# Antibody variants against the RRM domain of Binding partner of ACD11 1

The target is the RNA recognition motif (RRM) domain of Binding partner of ACD11 1, from Arabidopsis thaliana. The site is a largely helical surface with adjoining strand and loop residues, and the binder is an antibody Fv. All structures and outcomes below are computed from a structural model and have not been verified by measurement.

Target sequence: RSVKVGNLSSGATEHDIKEFFSFSGEVESIDIQSNEHSAYVTFKETQGAETAVLLSGASIADQSVIIELAPN

Starting design: VH: EVQLVQSGAEVKKPGESLKISCKGSGYDFTDHALGWVRQMPGKGLEWMGYILLKFKLIRYSEKFKVQVTISADKSISTAYLQWSSLKASDTAMYYCARLLIIPDVLQLLDVWGQGTLVTVSS VL: DIVMTQTPLSLSVTPGQPASISCRSSQSLLGSTGNKLLHWYLQKPGQSPQLLIYEVSNRYSGVPDRFSGSGSGTDFTLKISRVEAEDVGVYYCMQALGRTLTFGQGTKVEIK

Modelled complex:
Amino acid sequence: RSVKVGNLSSGATEHDIKEFFSFSGEVESIDIQSNEHSAYVTFKETQGAETAVLLSGASIADQSVIIELAPN
Amino acid sequence: EVQLVQSGAEVKKPGESLKISCKGSGYDFTDHALGWVRQMPGKGLEWMGYILLKFKLIRYSEKFKVQVTISADKSISTAYLQWSSLKASDTAMYYCARLLIIPDVLQLLDVWGQGTLVTVSS
Amino acid sequence: DIVMTQTPLSLSVTPGQPASISCRSSQSLLGSTGNKLLHWYLQKPGQSPQLLIYEVSNRYSGVPDRFSGSGSGTDFTLKISRVEAEDVGVYYCMQALGRTLTFGQGTKVEIK
Repeated sequence: RSVKVGNLSSGATEHDIKEFFSFSGEVESIDIQSNEHSAYVTFKETQGAETAVLLSGASIADQSVIIELAPN
Repeated sequence: EVQLVQSGAEVKKPGESLKISCKGSGYDFTDHALGWVRQMPGKGLEWMGYILLKFKLIRYSEKFKVQVTISADKSISTAYLQWSSLKASDTAMYYCARLLIIPDVLQLLDVWGQGTLVTVSS
Repeated sequence: DIVMTQTPLSLSVTPGQPASISCRSSQSLLGSTGNKLLHWYLQKPGQSPQLLIYEVSNRYSGVPDRFSGSGSGTDFTLKISRVEAEDVGVYYCMQALGRTLTFGQGTKVEIK
């Protein structure tokens, strides 16, 4: 139910991330790893994570990110 | 009604450039991906890639990654497929299709354009 | 890439008789919630492809009920219970799981 978001802009806010991933499904939690330029996003449904992975390469806060499945 | 209308047939020589278009109507063009499919004469369908303007996402299948450029102009709801230097092997029918990327279906080509025949011959 | 293999590649059918088309994938197309990420398209002679069946068994709007789909995992089947002249064309399965979509080779259905 979770994805890791890599190459995340330092300017990306929790709001930016939530707004983006709401396209894929309802977001349960966001854990930003500022020192790693990444975030973990957990969806309420597994389908949210599956859809989110398909959007890898999309821009969040004007920077292209890498989205991949992560363990819960 | 959702429609995709493609530019007309093209007859070109090897080495020439070409840009063909696909105009969408009846939906928010930025909210759904617009993909391209090649069909070589007498052959099956080949997925080329797509553009999804909402997220500035362009994705190519590996086979086509260096052969074509996918782009769009959202102000006129139009996607493009472009070659910088055509080869005889680029002779094919090219379809655009709307790609739905949604949790329940994941990836679906629900509406197709009429096709653009590209002929590249000496 | 996920490889899709259709059999047969060509099928000649007497009008009113059933037809069956097999599609196999190189890996499971089962989504994590149990959805089955395989779609069927029909390309009639001289026309663009059109969506026929989505998620294995769901007929798209306007598709007659003589068309049905089944299968799971890596093995899928499209059936036409009674082939009509308007059903001629090339049928393609497509996997919808991978980042790169892939089609089967196509099955040409003809009336004999």

Numbering runs sequentially along each chain, and binder residues are marked heavy or light. Each mutant is made from, and compared with, the best design so far, called the template.

## Heavy I101T

Heavy I101T probably impairs binding. The CDR-H3 isoleucine rests against target L54, whereas the mutant cannot be placed reliably on the target. Threonine is smaller and more polar, and presumably covers that leucine less well. The starting design remains the template.

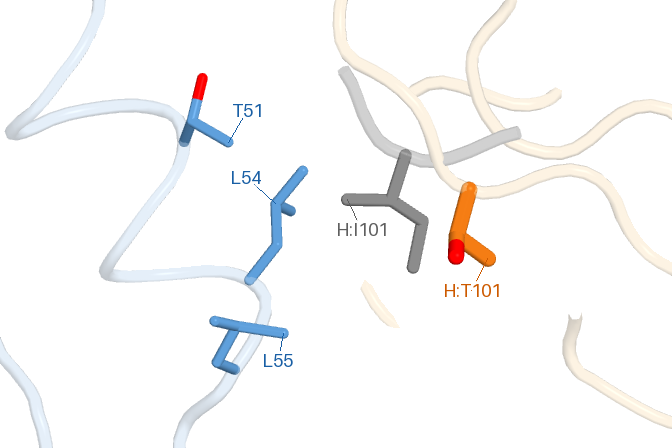
Heavy I101T is shown near target T51, L54 and L55, with the old side chain in gray, the new in orange and target residues in blue. Here and below, any dashes link polar atoms that lie close in one sampled model; only those that persist from model to model count as bonds in the text.

## Heavy L57W

With heavy L57W, predicted binding weakens. This CDR-H2 leucine lies against target L55, G57 and A58, and the tryptophan variant has no dependable binding geometry. Glycine and alanine allow a close approach that may leave too little room for an indole ring. Leucine stays.

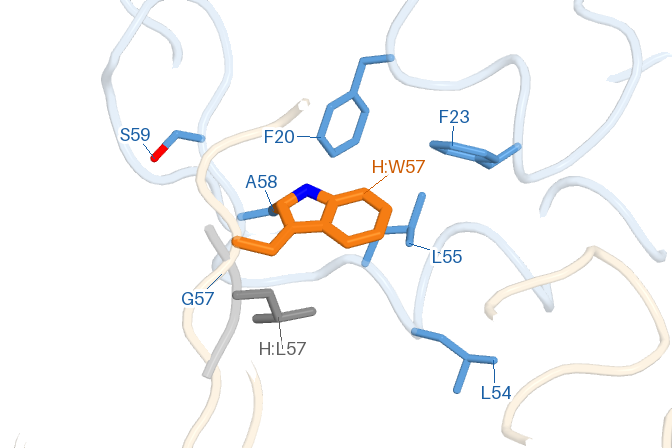
Heavy L57W is shown with target residues including L55, G57 and A58.

## Heavy L52F

Heavy L52F registers as a possible affinity gain. The CDR-H2 leucine only grazes target L55, while phenylalanine settles against both target F23 and L55. The larger ring appears to reach a hydrophobic patch that leucine leaves mostly uncovered. This mutant becomes the template.

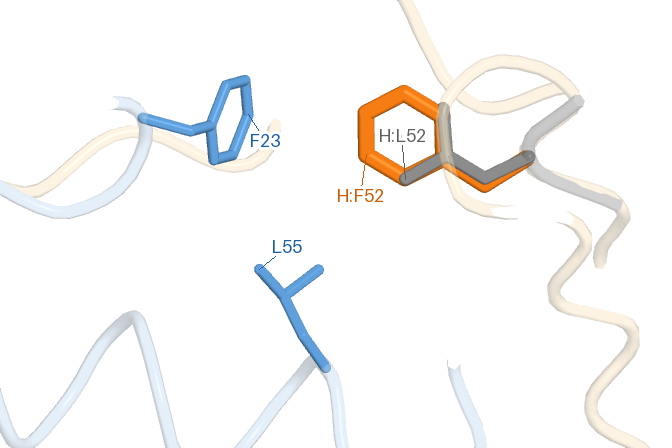
Heavy L52F is shown beside target F23 and L55.

## Heavy F55M and heavy P103Q

The pair heavy F55M and heavy P103Q is predicted to underperform the template by a wide margin. In CDR-H2, heavy F55 contacts target F20, F23, L55 and A58, and forms a backbone-to-backbone hydrogen bond with target S59. In CDR-H3, heavy P103 leans on target Q47.

The mutant yields no trustworthy complex and is dropped. Losing a well-surrounded aromatic ring could be responsible, as could losing proline's restraint on the loop, but the effects cannot be separated.

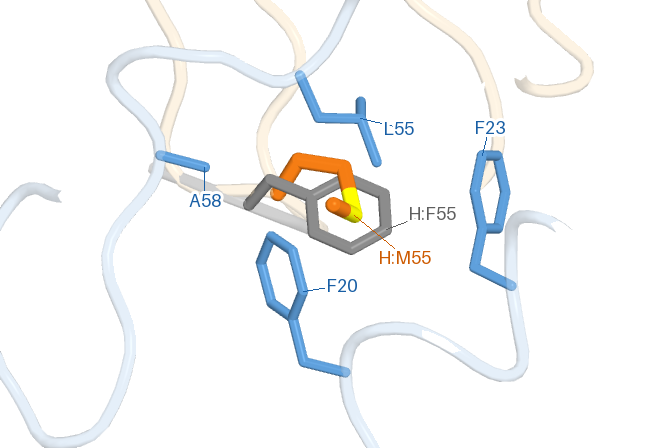
Heavy F55M, laid onto the earlier design's pose, is shown with target F20, F23, L55 and A58.

## Light R99L

Once light R99L is in the sequence, affinity is expected to be higher. In the template, this CDR-L3 arginine only skims target V53, L54, S56 and I67. Leucine sits against target L54, suggesting that a compact nonpolar contact is worth more here than a long, loosely placed charge. The edit is carried forward.

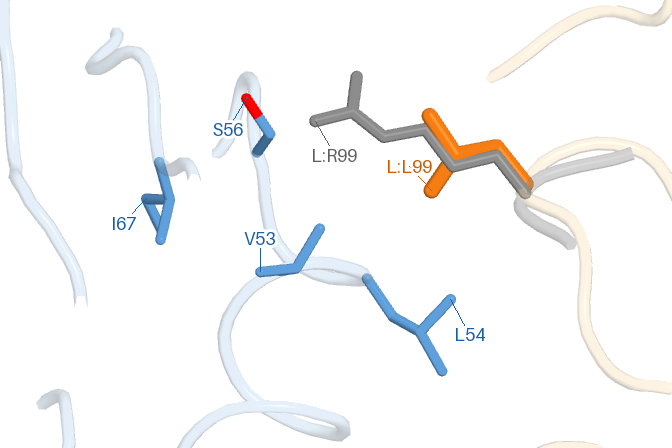
Light R99L is shown with target V53, L54, S56 and I67.

## Light L99W

Light L99W probably weakens binding. Tryptophan rests on target S56 instead of L54, and elsewhere heavy F55 loses contact with target A58. The bulky ring seems to give up a well-matched hydrophobic partner and disturb the wider fit. The template keeps leucine.

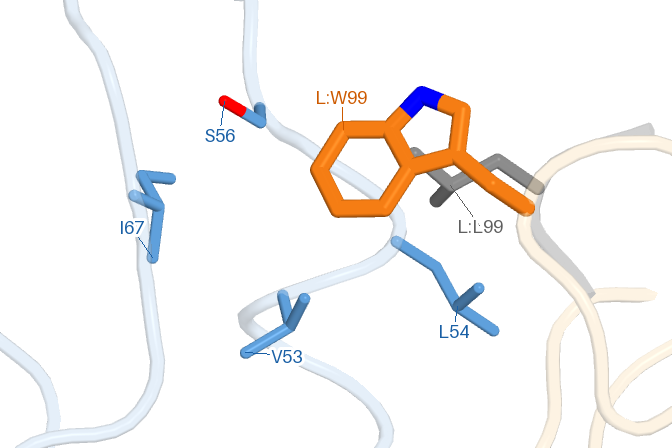
Light L99W is shown with target V53, L54, S56 and I67.

## Heavy L106R

With heavy L106R, modelled binding holds about steady. Arginine preserves this CDR-H3 leucine's contacts with target E50 and L54 and adds a salt bridge to that glutamate. The cost of desolvating the charges may cancel their attraction. The template is unchanged.

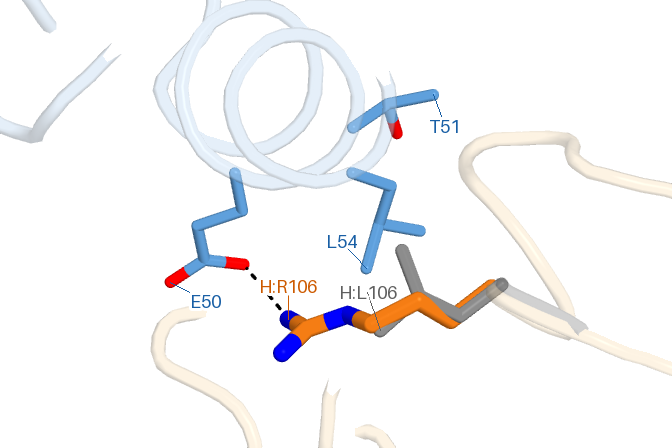
Heavy L106R is shown near target E50, T51 and L54.

## Heavy F52L

The reversion heavy F52L signals a possible affinity loss. Packing against target F23 and L55 shrinks to a glancing contact with the latter, supporting the view that the ring's reach matters. Phenylalanine is retained.

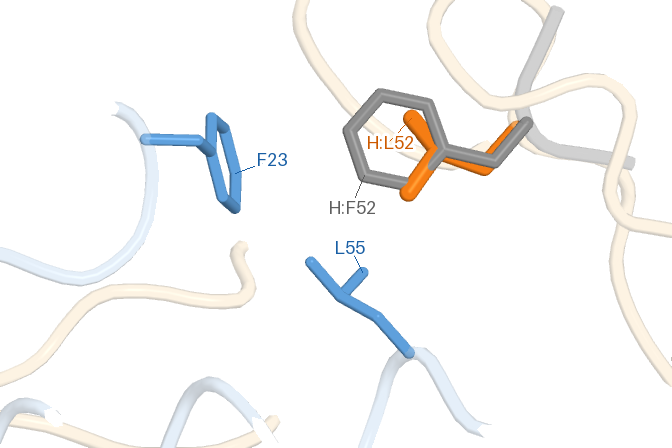
Heavy F52L is shown beside target F23 and L55.

## Heavy D104N

Heavy D104N falls short of the template in the predictions. Aspartate and asparagine both merely brush target Q47, but the neighbouring heavy P103 stops resting on that residue. The charge may therefore help position CDR-H3, although the direct contacts do not explain the loss. Aspartate stays.

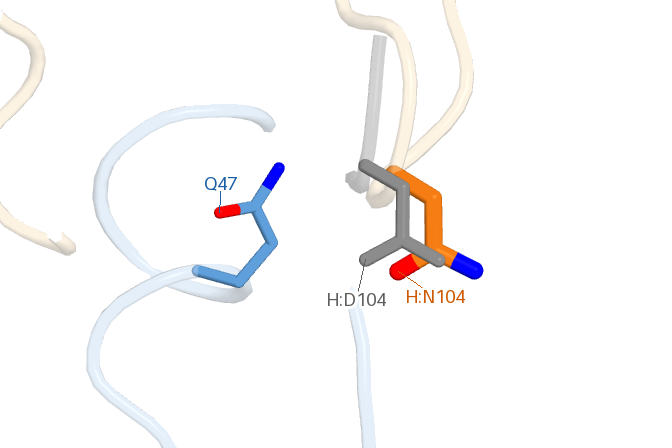
Heavy D104N is shown near target Q47.

## Heavy R59E

Once heavy R59E is introduced, predicted affinity is far lower. The CDR-H2 arginine hydrogen-bonds to the backbone of target L54 and S56, and the mutant has no reliable bound arrangement. Glutamate cannot donate such bonds and would likely repel backbone carbonyl oxygens. The edit is rejected.

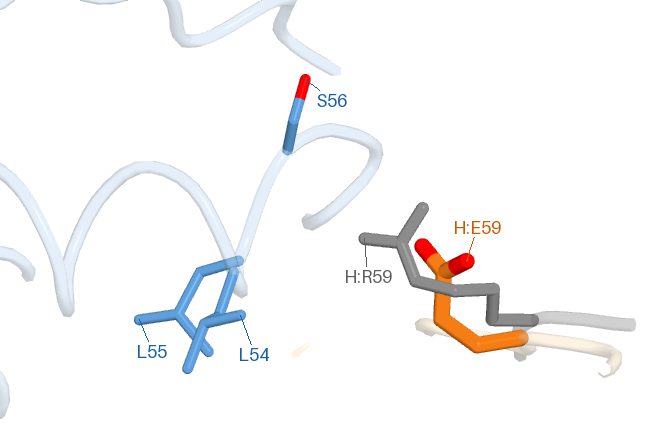
Heavy R59E is shown with target L54, L55 and S56.

## Heavy R59H and heavy P103T

Together, heavy R59H and heavy P103T probably impair binding severely. They replace both the arginine that bonds to the target backbone and the proline beside target Q47, and no convincing complex emerges. Histidine may be too short, or threonine may reshape CDR-H3, so neither edit can be blamed alone. Both are discarded.

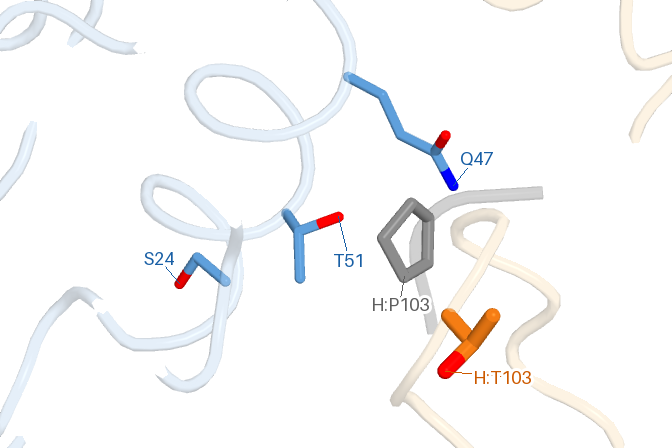
Heavy P103T is shown with target S24, Q47 and T51.

## Heavy F52V

With heavy F52V, computed binding weakens sharply. The ring that covers target F23 and L55 is gone, and the antibody's placement becomes uncertain. Valine is shorter still than leucine, so the results at this position fit a need for hydrophobic reach. The template stands.

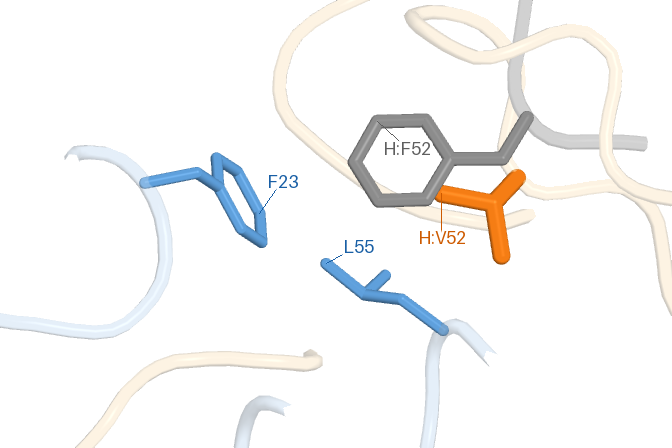
Heavy F52V is shown beside target F23 and L55.

## Heavy P103L and light G98Q

Heavy P103L with light G98Q points to a possible large loss of affinity. In the template, the proline meets target Q47 and the CDR-L3 glycine lies just within reach of target L54. The mutant cannot be positioned with confidence and is set aside. Proline and glycine both have unusual backbone preferences, so either loop could be distorted.

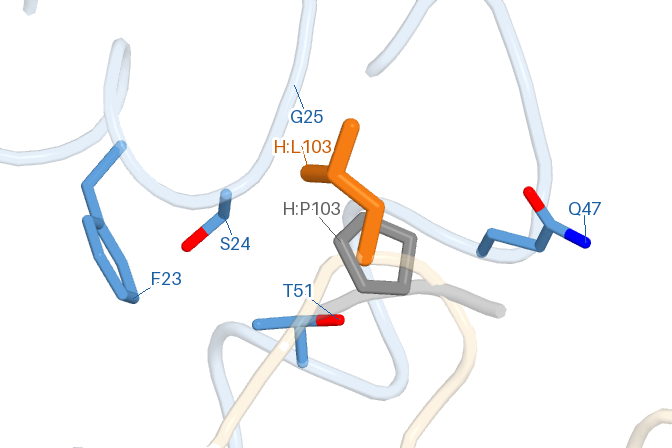
Heavy P103L is shown with target residues including S24, Q47 and T51.

## Heavy I102G and heavy L106R

The combination of heavy I102G and heavy L106R is predicted to outperform the template. Arginine again forms a salt bridge with target E50, while light S32 loses its backbone hydrogen bond to that residue. Glycine, like the isoleucine it replaces, makes only marginal contact with target T51.

Because heavy L106R alone is about neutral on the same template, the gain appears to require the glycine, alone or in concert with arginine. The contacts do not show why, though CDR-H3 may settle with less strain. Both edits enter the template.

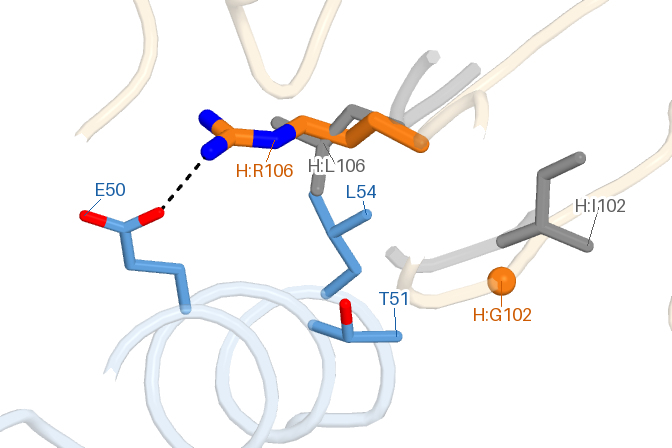
Heavy I102G and heavy L106R are shown with target E50, T51 and L54.

## Heavy R106G and light L37N

Once heavy R106G and light L37N are in place, affinity is expected to rise. Glycine gives up the salt bridge and packing, keeping only a faint contact with target L54. Light position 37, in CDR-L1, has no persistent target contact before or after.

Elsewhere, heavy G102 gains a backbone hydrogen bond to target T51, light S32 regains its backbone bond to target E50, and heavy P103 no longer rests on target Q47. The loops appear to reseat, though neither edit can be credited separately. Both are kept.

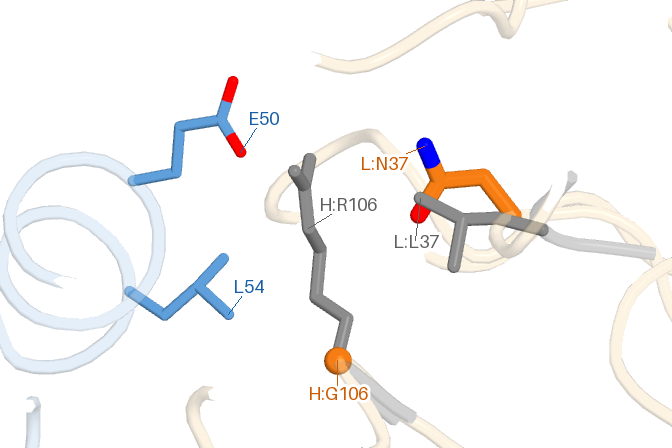
Heavy R106G and light L37N are shown with target E50 and L54.

## The resulting design and the target's preferences

This last mutant is the best overall and is predicted to bind far better than the start, although its modelled interface is only moderately confident. It carries heavy L52F, I102G and L106G, together with light L37N and R99L.

Final design: VH: EVQLVQSGAEVKKPGESLKISCKGSGYDFTDHALGWVRQMPGKGLEWMGYIFLKFKLIRYSEKFKVQVTISADKSISTAYLQWSSLKASDTAMYYCARLLIGPDVGQLLDVWGQGTLVTVSS VL: DIVMTQTPLSLSVTPGQPASISCRSSQSLLGSTGNKNLHWYLQKPGQSPQLLIYEVSNRYSGVPDRFSGSGSGTDFTLKISRVEAEDVGVYYCMQALGLTLTFGQGTKVEIK

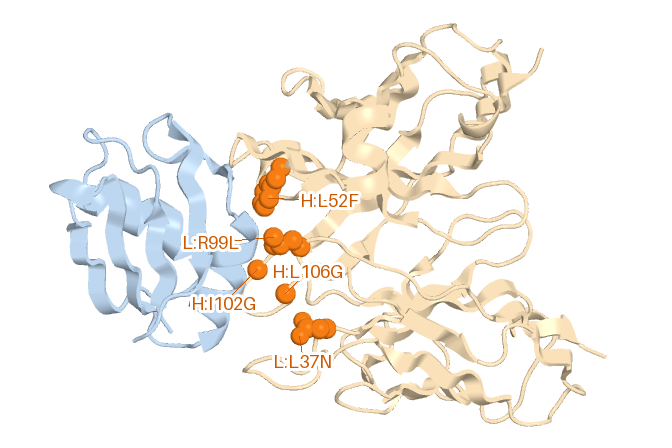
The final complex is shown with the target in pale blue, the binder in pale orange and side chains that differ from the start as orange spheres.

The predictions favor well-fitted hydrophobic cover of the target's helices. Phenylalanines at heavy 52 and 55 cover target F23 and L55, with heavy L57 alongside, while heavy I101, heavy Q107 and light L99 gather around target L54. Among polar contacts, they favor a long hydrogen-bond donor, arginine, at heavy 59. The salt bridge from heavy K56 to target D62 and the bonds from light S32 to target E50 also feature, though neither binder position is varied.

In CDR-H3, the predictions favor aspartate at heavy 104 and, in the combinations tried, glycines at heavy 102 and 106, while an added salt bridge to target E50 brings no clear benefit by itself. They disfavor tryptophan at heavy 57 or light 99, smaller side chains at heavy 52, threonine at heavy 101 and negative charge at heavy 59. Replacing heavy P103, which finally rests on target S24, also looks risky, although that evidence comes entirely from paired edits.